The starting design is an antibody Fv directed at a lipoprotein SmpA/OmlA domain-containing protein from Methylococcales.

Target sequence: MLGLSGCSGGEADIGDLKSSIGMSKEEVEARFGKPQSSILEASIDHPGGYWVYKVKSGASCKLRFDLPPRVIGADC

Starting design: VH: QVQLQQSGAELAKPGASVNLSCKASGYTFTNSFMHWVKQRPGQGLEWIGYIFPRKDYASYNQQFKDKATLTADKSSSTAYMQLSRLTYEDSSVYYCARIPFNYGDDDDDEVVWGTGTTVTVSS VL: DVLMTQIPLSLPVSLGDQASISCRSSQNLQNSDGNTFLEWYLQKPGQSPKLLIYKASNRASGVPDRFSGSGSGTDFTLKISRVEAEDLGVYYCFQLLKDPLTFGSGTKLEIK

Predicted complex (target, then binder):
């Protein structure tokens, strides 16, 4: 049964996540809800790690963070 | 040959502060995470936090956020940890360590630990 | 926090024995790509910890092939096929996927 999760607050589409560049973790969570997972796996290109979101299309997107934590990209 | 040279033993009284140093060589200091780890006598390892020198950003285990302050001096490739308001529970060996979060994405994947600095808190 | 539970806490052996050390995590240590962020360290008496295994099963450079790591998800094992005197010390598992990073309580490998 497909629920109404796509109509609930906290779920996003790919375009919404890609528009989040510059947001803090608090801002992302306020707009898109809790991520499915919070992953350190840090590197020089995303030293703040990344969050995984499942978007309305069913894809999994990585929201990459800088340090201090701000979104620097979304990879779907 | 990555090396981490830690400062010498510290003897301090309760309520005081100490500063520990960890001088890095053999890799690009600003491109790696420097971790700090506590080990009480005869006990296991506790992760304190890390500093990422490129951004001068430290992240802490919540248990240590009011105890430890992590900083770095990029010009000398040296990481520092200040321990404040010392108690007898702070008597331990403290290690710095270079630990990559992701292997294969870095130019240098070597894990290296310092030799440790013993802090003794005694009246 | 991810709790890391090691069994046994002490493992007495004779030289030449096979040894097996267990580590369980309270959360899955795989990232979205299926890689596992579990490491094994050995701390010999009077020394700093030294990396043995990364990503659950990959031996670090210079580590003898008698050491092997296995496991996935939450259940991990380090095996030593033939214990030598240089292998004695305390073994720690360590997870670096989730903040805060956490170590297991340690397993002391010692002579009977």
């Amino acid at each position: 049964m497909l629920g109404l999760s796509g109509c609930s607050g906290g779920e996003a589409d790919i375009g919404d996540l890609k528009s989040s560049i510059g947001m803090s973790k608090e801002e992302v969570e306020a707009r898109f809800g809790k991520p499915q997972s919070s992953i350190l796996e840090a590197s020089i290109d995303h030293p703040g790690g990344y969050w995984v979101y499942k978007v309305k299309s069913g894809a999994s997107c990585k929201l990459r963070f800088d340090l201090p934590p701000r979104v620097i990209g979304a990879d779907c | 040959q990555v090396q981490l040279q830690q400062s010498g033993a510290e003897l301090a009284k309760p309520g005081a502060s100490v500063n520990l140093s960890c001088k890095a060589s053999g890799y690009t200091f600003t491109n790696s995470f420097m971790h700090w780890v506590k080990q009480r006598p005869g006990q296991g390892l506790e992760w304190i936090g890390y500093i990422f020198p490129r951004k001068d950003y430290a992240s802490y285990n919540q248990q240590f956020k009011d105890k430890a302050t992590l900083t770095a001096d990029k010009s000398s490739s040296t990481a520092y940890m200040q321990l404040s308001r010392l108690t007898y529970e702070d008597s331990s060996v403290y290690y710095c360590a270079r630990i990559p979060f992701n292997y294969g994405d870095d130019d240098d994947d070597e894990v290296v630990w310092g030799t440790g600095t013993t802090v003794t808190v005694s009246s | 926090d991810v709790l890391m539970t090691q069994i046994p806490l002490s493992l007495p052996v004779s030289l030449g024995d096979q040894a097996s050390i267990s580590c369980r995590s309270s959360q899955n240590l795989q990232n979205s790509d299926g890689n596992t962020f579990l490491e094994w360290y050995l701390q010999k008496p009077g020394q700093s910890p030294k990396l043995l295994i990364y990503k659950a099963s990959n031996r670090a450079s210079g580590v003898p092939d008698r050491f092997s790591g296995s496991g996935s998800g939450t259940d991990f094992t380090l095996k030593i096929s033939r214990v030598e005197a240089e292998d004695l010390g305390v073994y720690y598992c360590f997870q670096l996927l989730k903040d805060p990073l956490t170590f297991g309580s340690g397993t002391k490998l010692e002579i009977k």

The structures and effects described here are a model's predictions, plausible but never measured. Residues are numbered sequentially along each chain.

The Fv sits across a target strand and loop running from I39 to A42. Heavy-chain F101 covers target L40, E41 and A42, light-chain L97 pairs its backbone with target L40, and light-chain N31 hydrogen-bonds to target E41. Alongside, heavy-chain F33, F52 and Y57 meet a hydrophobic patch that includes target P47, L67, P68 and P69. Each round alters the reference, meaning the best design so far, and is compared with it.

What does heavy-chain F33V do in round 1?

Prediction: It is expected to reduce affinity sharply. The phenylalanine rests on target A42 and P47, and with valine no reliable binding pose emerges. The shorter side chain probably cannot fill that space.

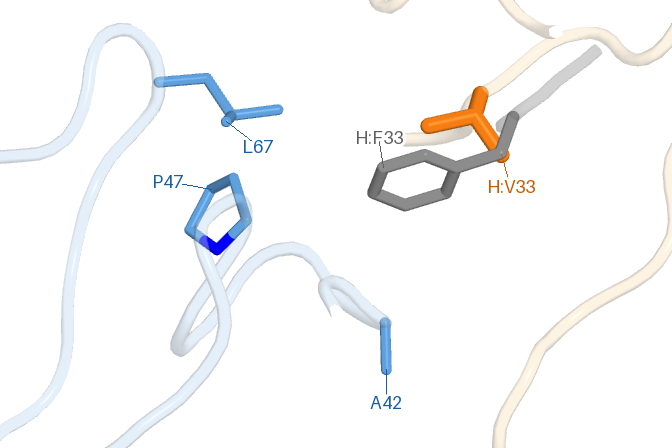
Heavy-chain F33V beside target A42, P47 and L67, with the old side chain gray, the new one orange and target residues blue. Dashes in these pictures mark polar contacts in a single prediction; the description keeps to bonds found in a majority of the models.

How does heavy-chain K55F + light-chain L97W fare in round 2?

Prediction: A large loss of affinity is expected. In the reference, the lysine forms a salt bridge with target D66 and touches L67, while the leucine lies against target I39. The variant cannot be placed with confidence. Tryptophan may crowd the backbone pairing with target L40, but this round cannot separate the changes.

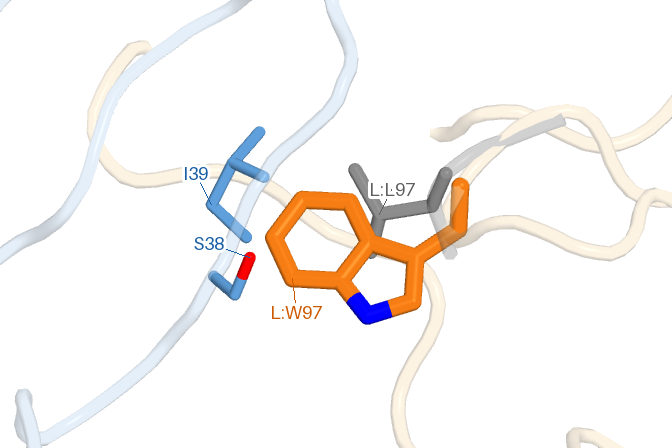
Light-chain L97W near target S38 and I39, with the variant laid onto the earlier pose.

Round 3 tries light-chain F37E + L96K. What follows?

Prediction: The pair is expected to reduce affinity. A ring lying against target E41 becomes a negative charge that probably repels it, and the lysine loses the leucine's faint touch on target L40. Light-chain S32 gains a hydrogen bond to target Y50, but packing elsewhere on target L40 and E41 thins.

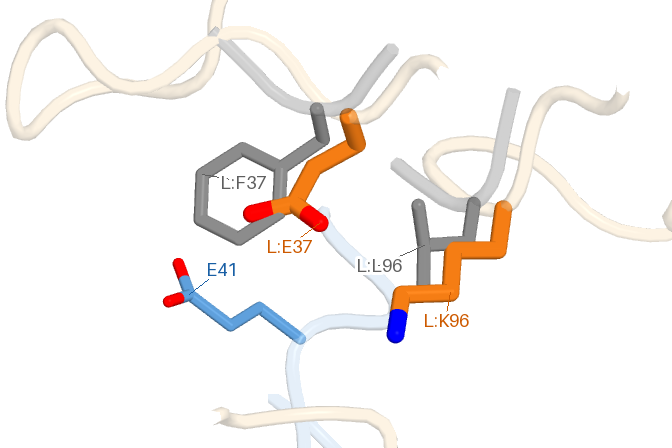
Light-chain F37E + L96K with target E41.

What comes of light-chain N31L in round 4?

Prediction: Affinity is expected to fall. Leucine reaches target I39 but cannot keep asparagine's hydrogen bond to E41, and the salt bridge from light-chain D33 to target K62 also disappears. The added hydrophobic contact apparently does not repay these polar losses.

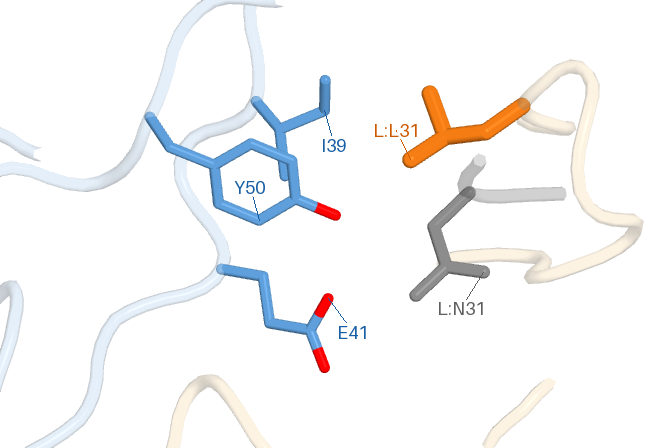
Light-chain N31L among target I39, E41 and Y50.

In round 5, does light-chain D99V help or hurt?

Prediction: This change is expected to reduce affinity. Aspartate sits against target L40, which valine, although more hydrophobic, only grazes. Light-chain L101 also leaves that leucine and light-chain D33 loses its bridge to target K62, suggesting that the nearby loops shift.

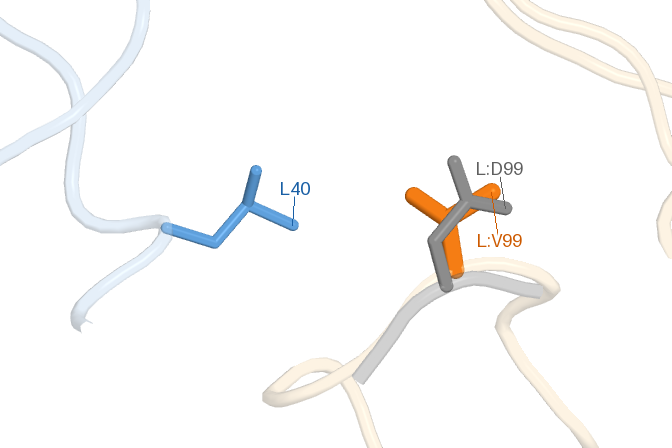
Light-chain D99V at target L40, with the old binder laid onto the new pose.

What happens with heavy-chain N102K in round 6?

Prediction: Lysine is expected to enhance affinity, and this variant becomes the reference. Both side chains lie against target E41, so the contacts alone do not explain the gain. A positive charge near the glutamate may help, though no salt bridge appears.

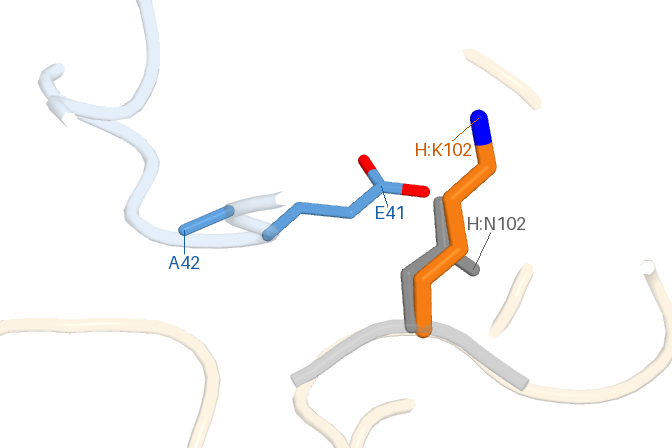
Heavy-chain N102K beside target E41 and A42.

Round 7 brings light-chain S32R. What is the effect?

Prediction: Lower affinity is expected. Serine only brushes target Y50 and K62, whereas arginine hydrogen-bonds to the backbone of target S60 and presses against K62. Bringing positive side chains together may cost more than the new bond returns.

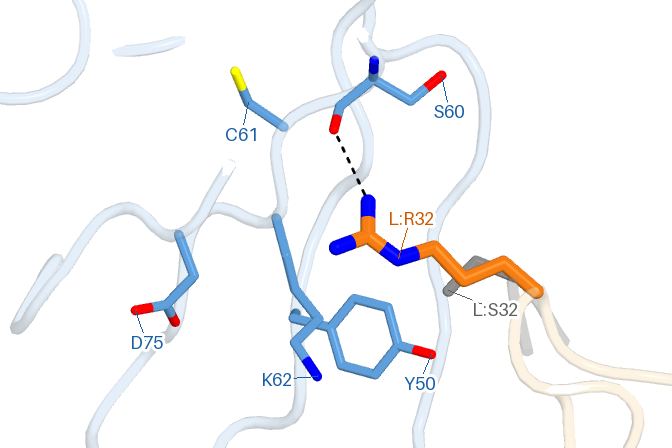
Light-chain S32R with target Y50, S60, C61, K62 and D75.

How does light-chain N31Q compare in round 8?

Prediction: It is expected to reduce affinity. Like leucine, glutamine trades the hydrogen bond to target E41 for contact with I39, and the bridge to target K62 is again lost. Since glutamine keeps the amide, asparagine's length seems to matter as well as its polarity.

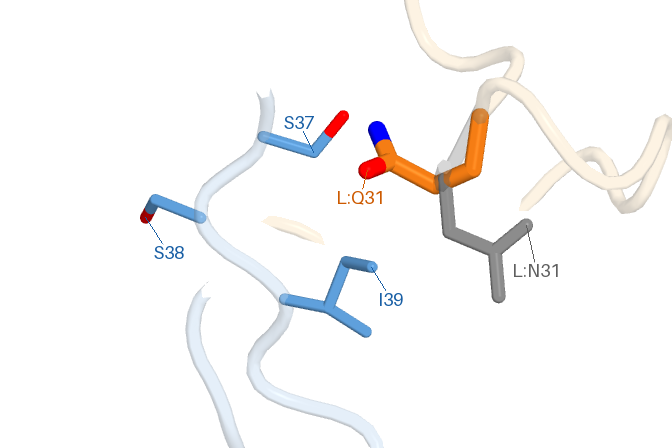
Light-chain N31Q near target S37, S38 and I39, with the old binder laid onto the new pose.

What does heavy-chain F101V bring in round 9?

Prediction: Affinity is expected to drop steeply. The ring spans target L40, E41 and A42, and the valine variant finds no dependable pose. A small branched side chain is probably unable to cover this stretch.

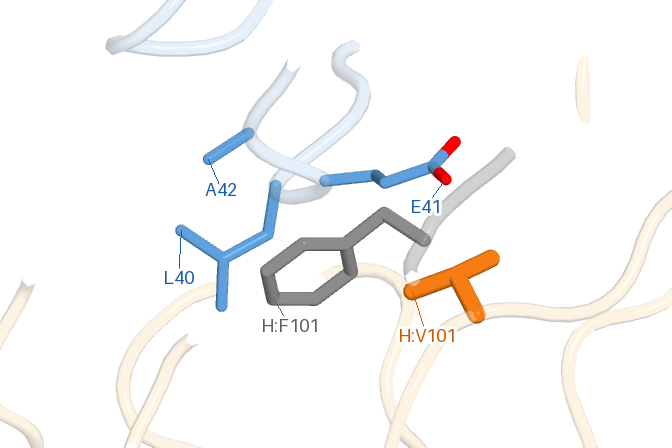
Heavy-chain F101V at target L40, E41 and A42.

Does heavy-chain P100N matter in round 10?

Prediction: It is expected to reduce affinity. Neither residue holds a steady contact with the target, so the contacts offer no explanation. Proline may stiffen the loop that presents neighbouring heavy-chain F101.

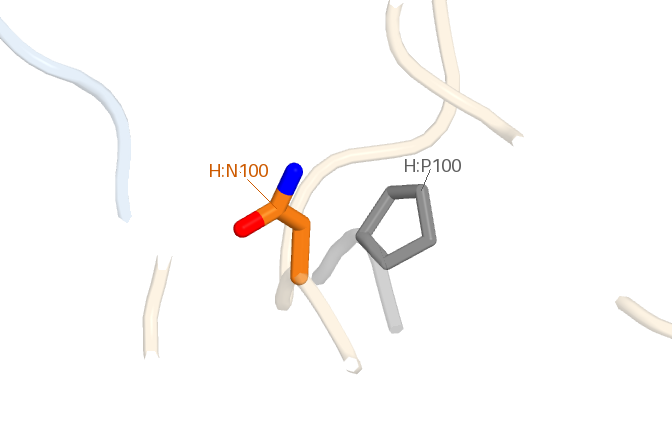
Heavy-chain P100N, with no target residue close enough to draw.

Round 11 tests heavy-chain F33W. How does it do?

Prediction: The change is expected to enhance affinity, and it joins heavy-chain N102K in the reference. Tryptophan keeps the contacts with target A42 and P47 and extends to S43. Taken with the valine result, this suggests that the position rewards a broad aromatic surface.

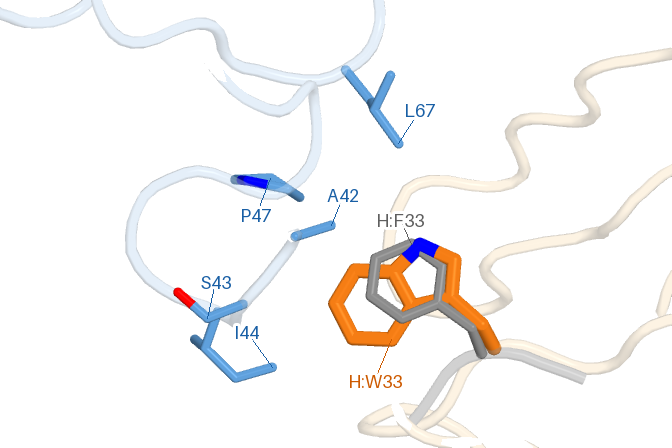
Heavy-chain F33W among target A42, S43, I44, P47 and L67.

What results from heavy-chain K55I + light-chain N31W in round 12?

Prediction: Together they are expected to reduce affinity greatly. They remove the side chains that bond to target D66 and E41, and no trustworthy pose remains. Earlier replacements of light-chain N31 make the bulky tryptophan a suspect, but isoleucine may contribute too.

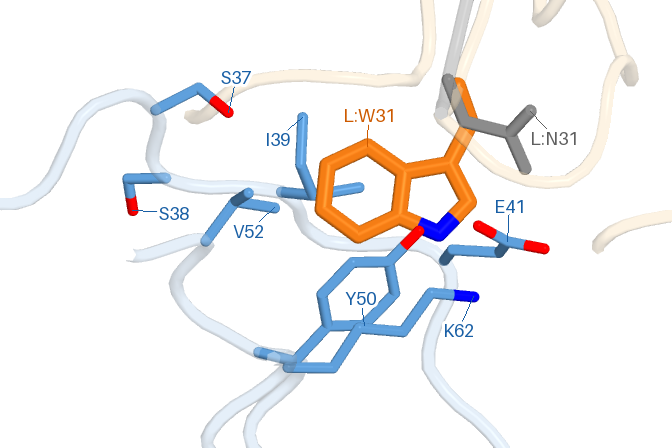
Light-chain N31W near target I39, E41, Y50 and K62, with the variant laid onto the earlier pose.

Where does heavy-chain F101Q + light-chain K98R lead in round 13?

Prediction: Much weaker binding is expected. Glutamine hydrogen-bonds to the backbone of target L40 but gives up the ring's packing across L40 to A42. Arginine, like the lysine before it, only skims target S37 to L40, so the missing ring is the likelier cause.

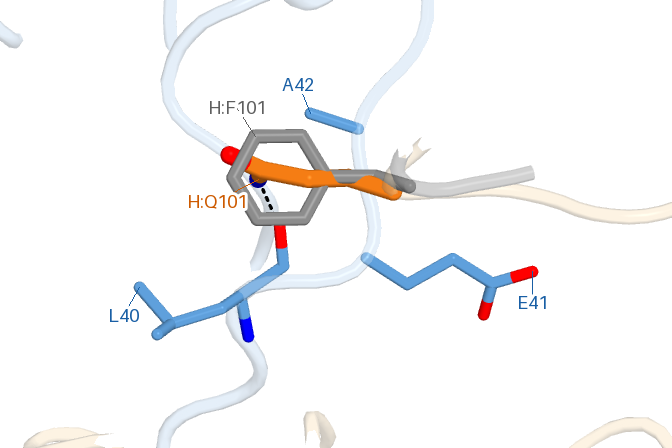
Heavy-chain F101Q beside target L40, E41 and A42.

Round 14 combines heavy-chain K55F + F101W. What is the result?

Prediction: The pair is expected to enhance affinity, and both changes enter the reference. Phenylalanine gives up the salt bridge to target D66 and lies on L67 and P68, while tryptophan still covers target L40 to A42. Larger nonpolar surfaces plausibly suit both sites.

Elsewhere, heavy-chain W47 meets target L40 and light-chain S32 gains hydrogen bonds to target Y50 and K62, while heavy-chain contacts with target S43, I44 and P47 are lost. Neither change can be credited alone, though the result points to light-chain L97W as the likelier problem in round 2.

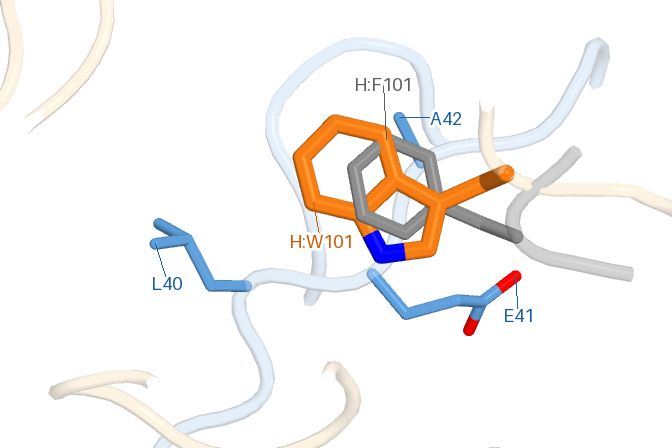
Heavy-chain F101W with target L40, E41 and A42.

What does heavy-chain F52Y + Y57S do in round 15?

Prediction: A severe reduction in affinity is expected. Both original rings touch target L67, the tyrosine also covers target P68 and P69, and the variant has no convincing pose. Shrinking that tyrosine to serine probably uncovers the patch, although the hydroxyl added at heavy-chain position 52 could also interfere.

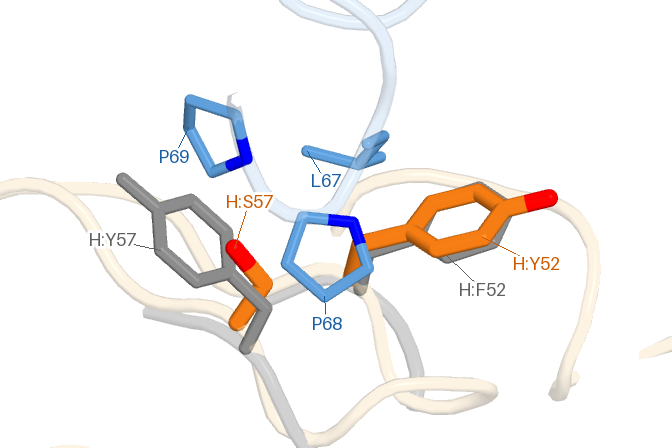
Heavy-chain F52Y + Y57S near target L67, P68 and P69, with the variant laid onto the earlier pose.

The best design overall comes from round 14 and carries heavy-chain F33W + K55F + F101W + N102K. Its interface is modelled with confidence, and it is expected to bind far more strongly than the start.

Final design: VH: QVQLQQSGAELAKPGASVNLSCKASGYTFTNSWMHWVKQRPGQGLEWIGYIFPRFDYASYNQQFKDKATLTADKSSSTAYMQLSRLTYEDSSVYYCARIPWKYGDDDDDEVVWGTGTTVTVSS VL: DVLMTQIPLSLPVSLGDQASISCRSSQNLQNSDGNTFLEWYLQKPGQSPKLLIYKASNRASGVPDRFSGSGSGTDFTLKISRVEAEDLGVYYCFQLLKDPLTFGSGTKLEIK

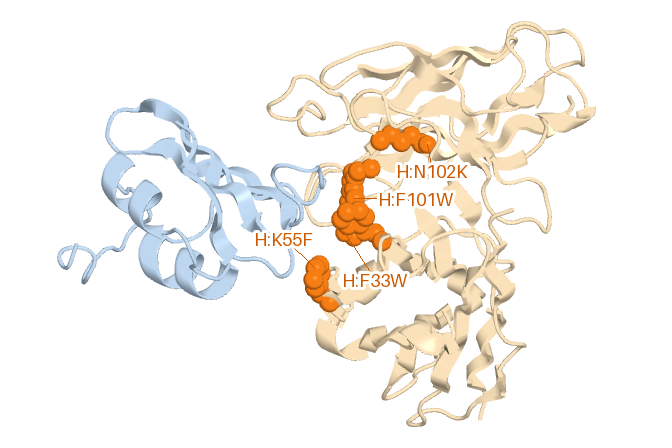
The whole final complex, with the target pale blue, the binder pale orange and side chains that differ from the start as orange spheres.

For this target, the predictions favor large aromatic side chains on two surfaces: heavy-chain position 101 over target L40 to A42, and heavy-chain positions 52, 55 and 57 over target L67 to P69, with heavy-chain W33 touching both. They also favor proline at heavy-chain 100 and lysine at 102, while the salt bridge to target D66 appears dispensable.

On the light chain, they favor keeping the original fit: N31 hydrogen-bonded to target E41, F37 against that same glutamate, a small polar S32 by target Y50 and K62, and L97 and D99 pairing with the target backbone between S38 and E41. They weigh against shrinking the aromatics, placing like charges beside target E41 or K62, and adding bulk near target I39.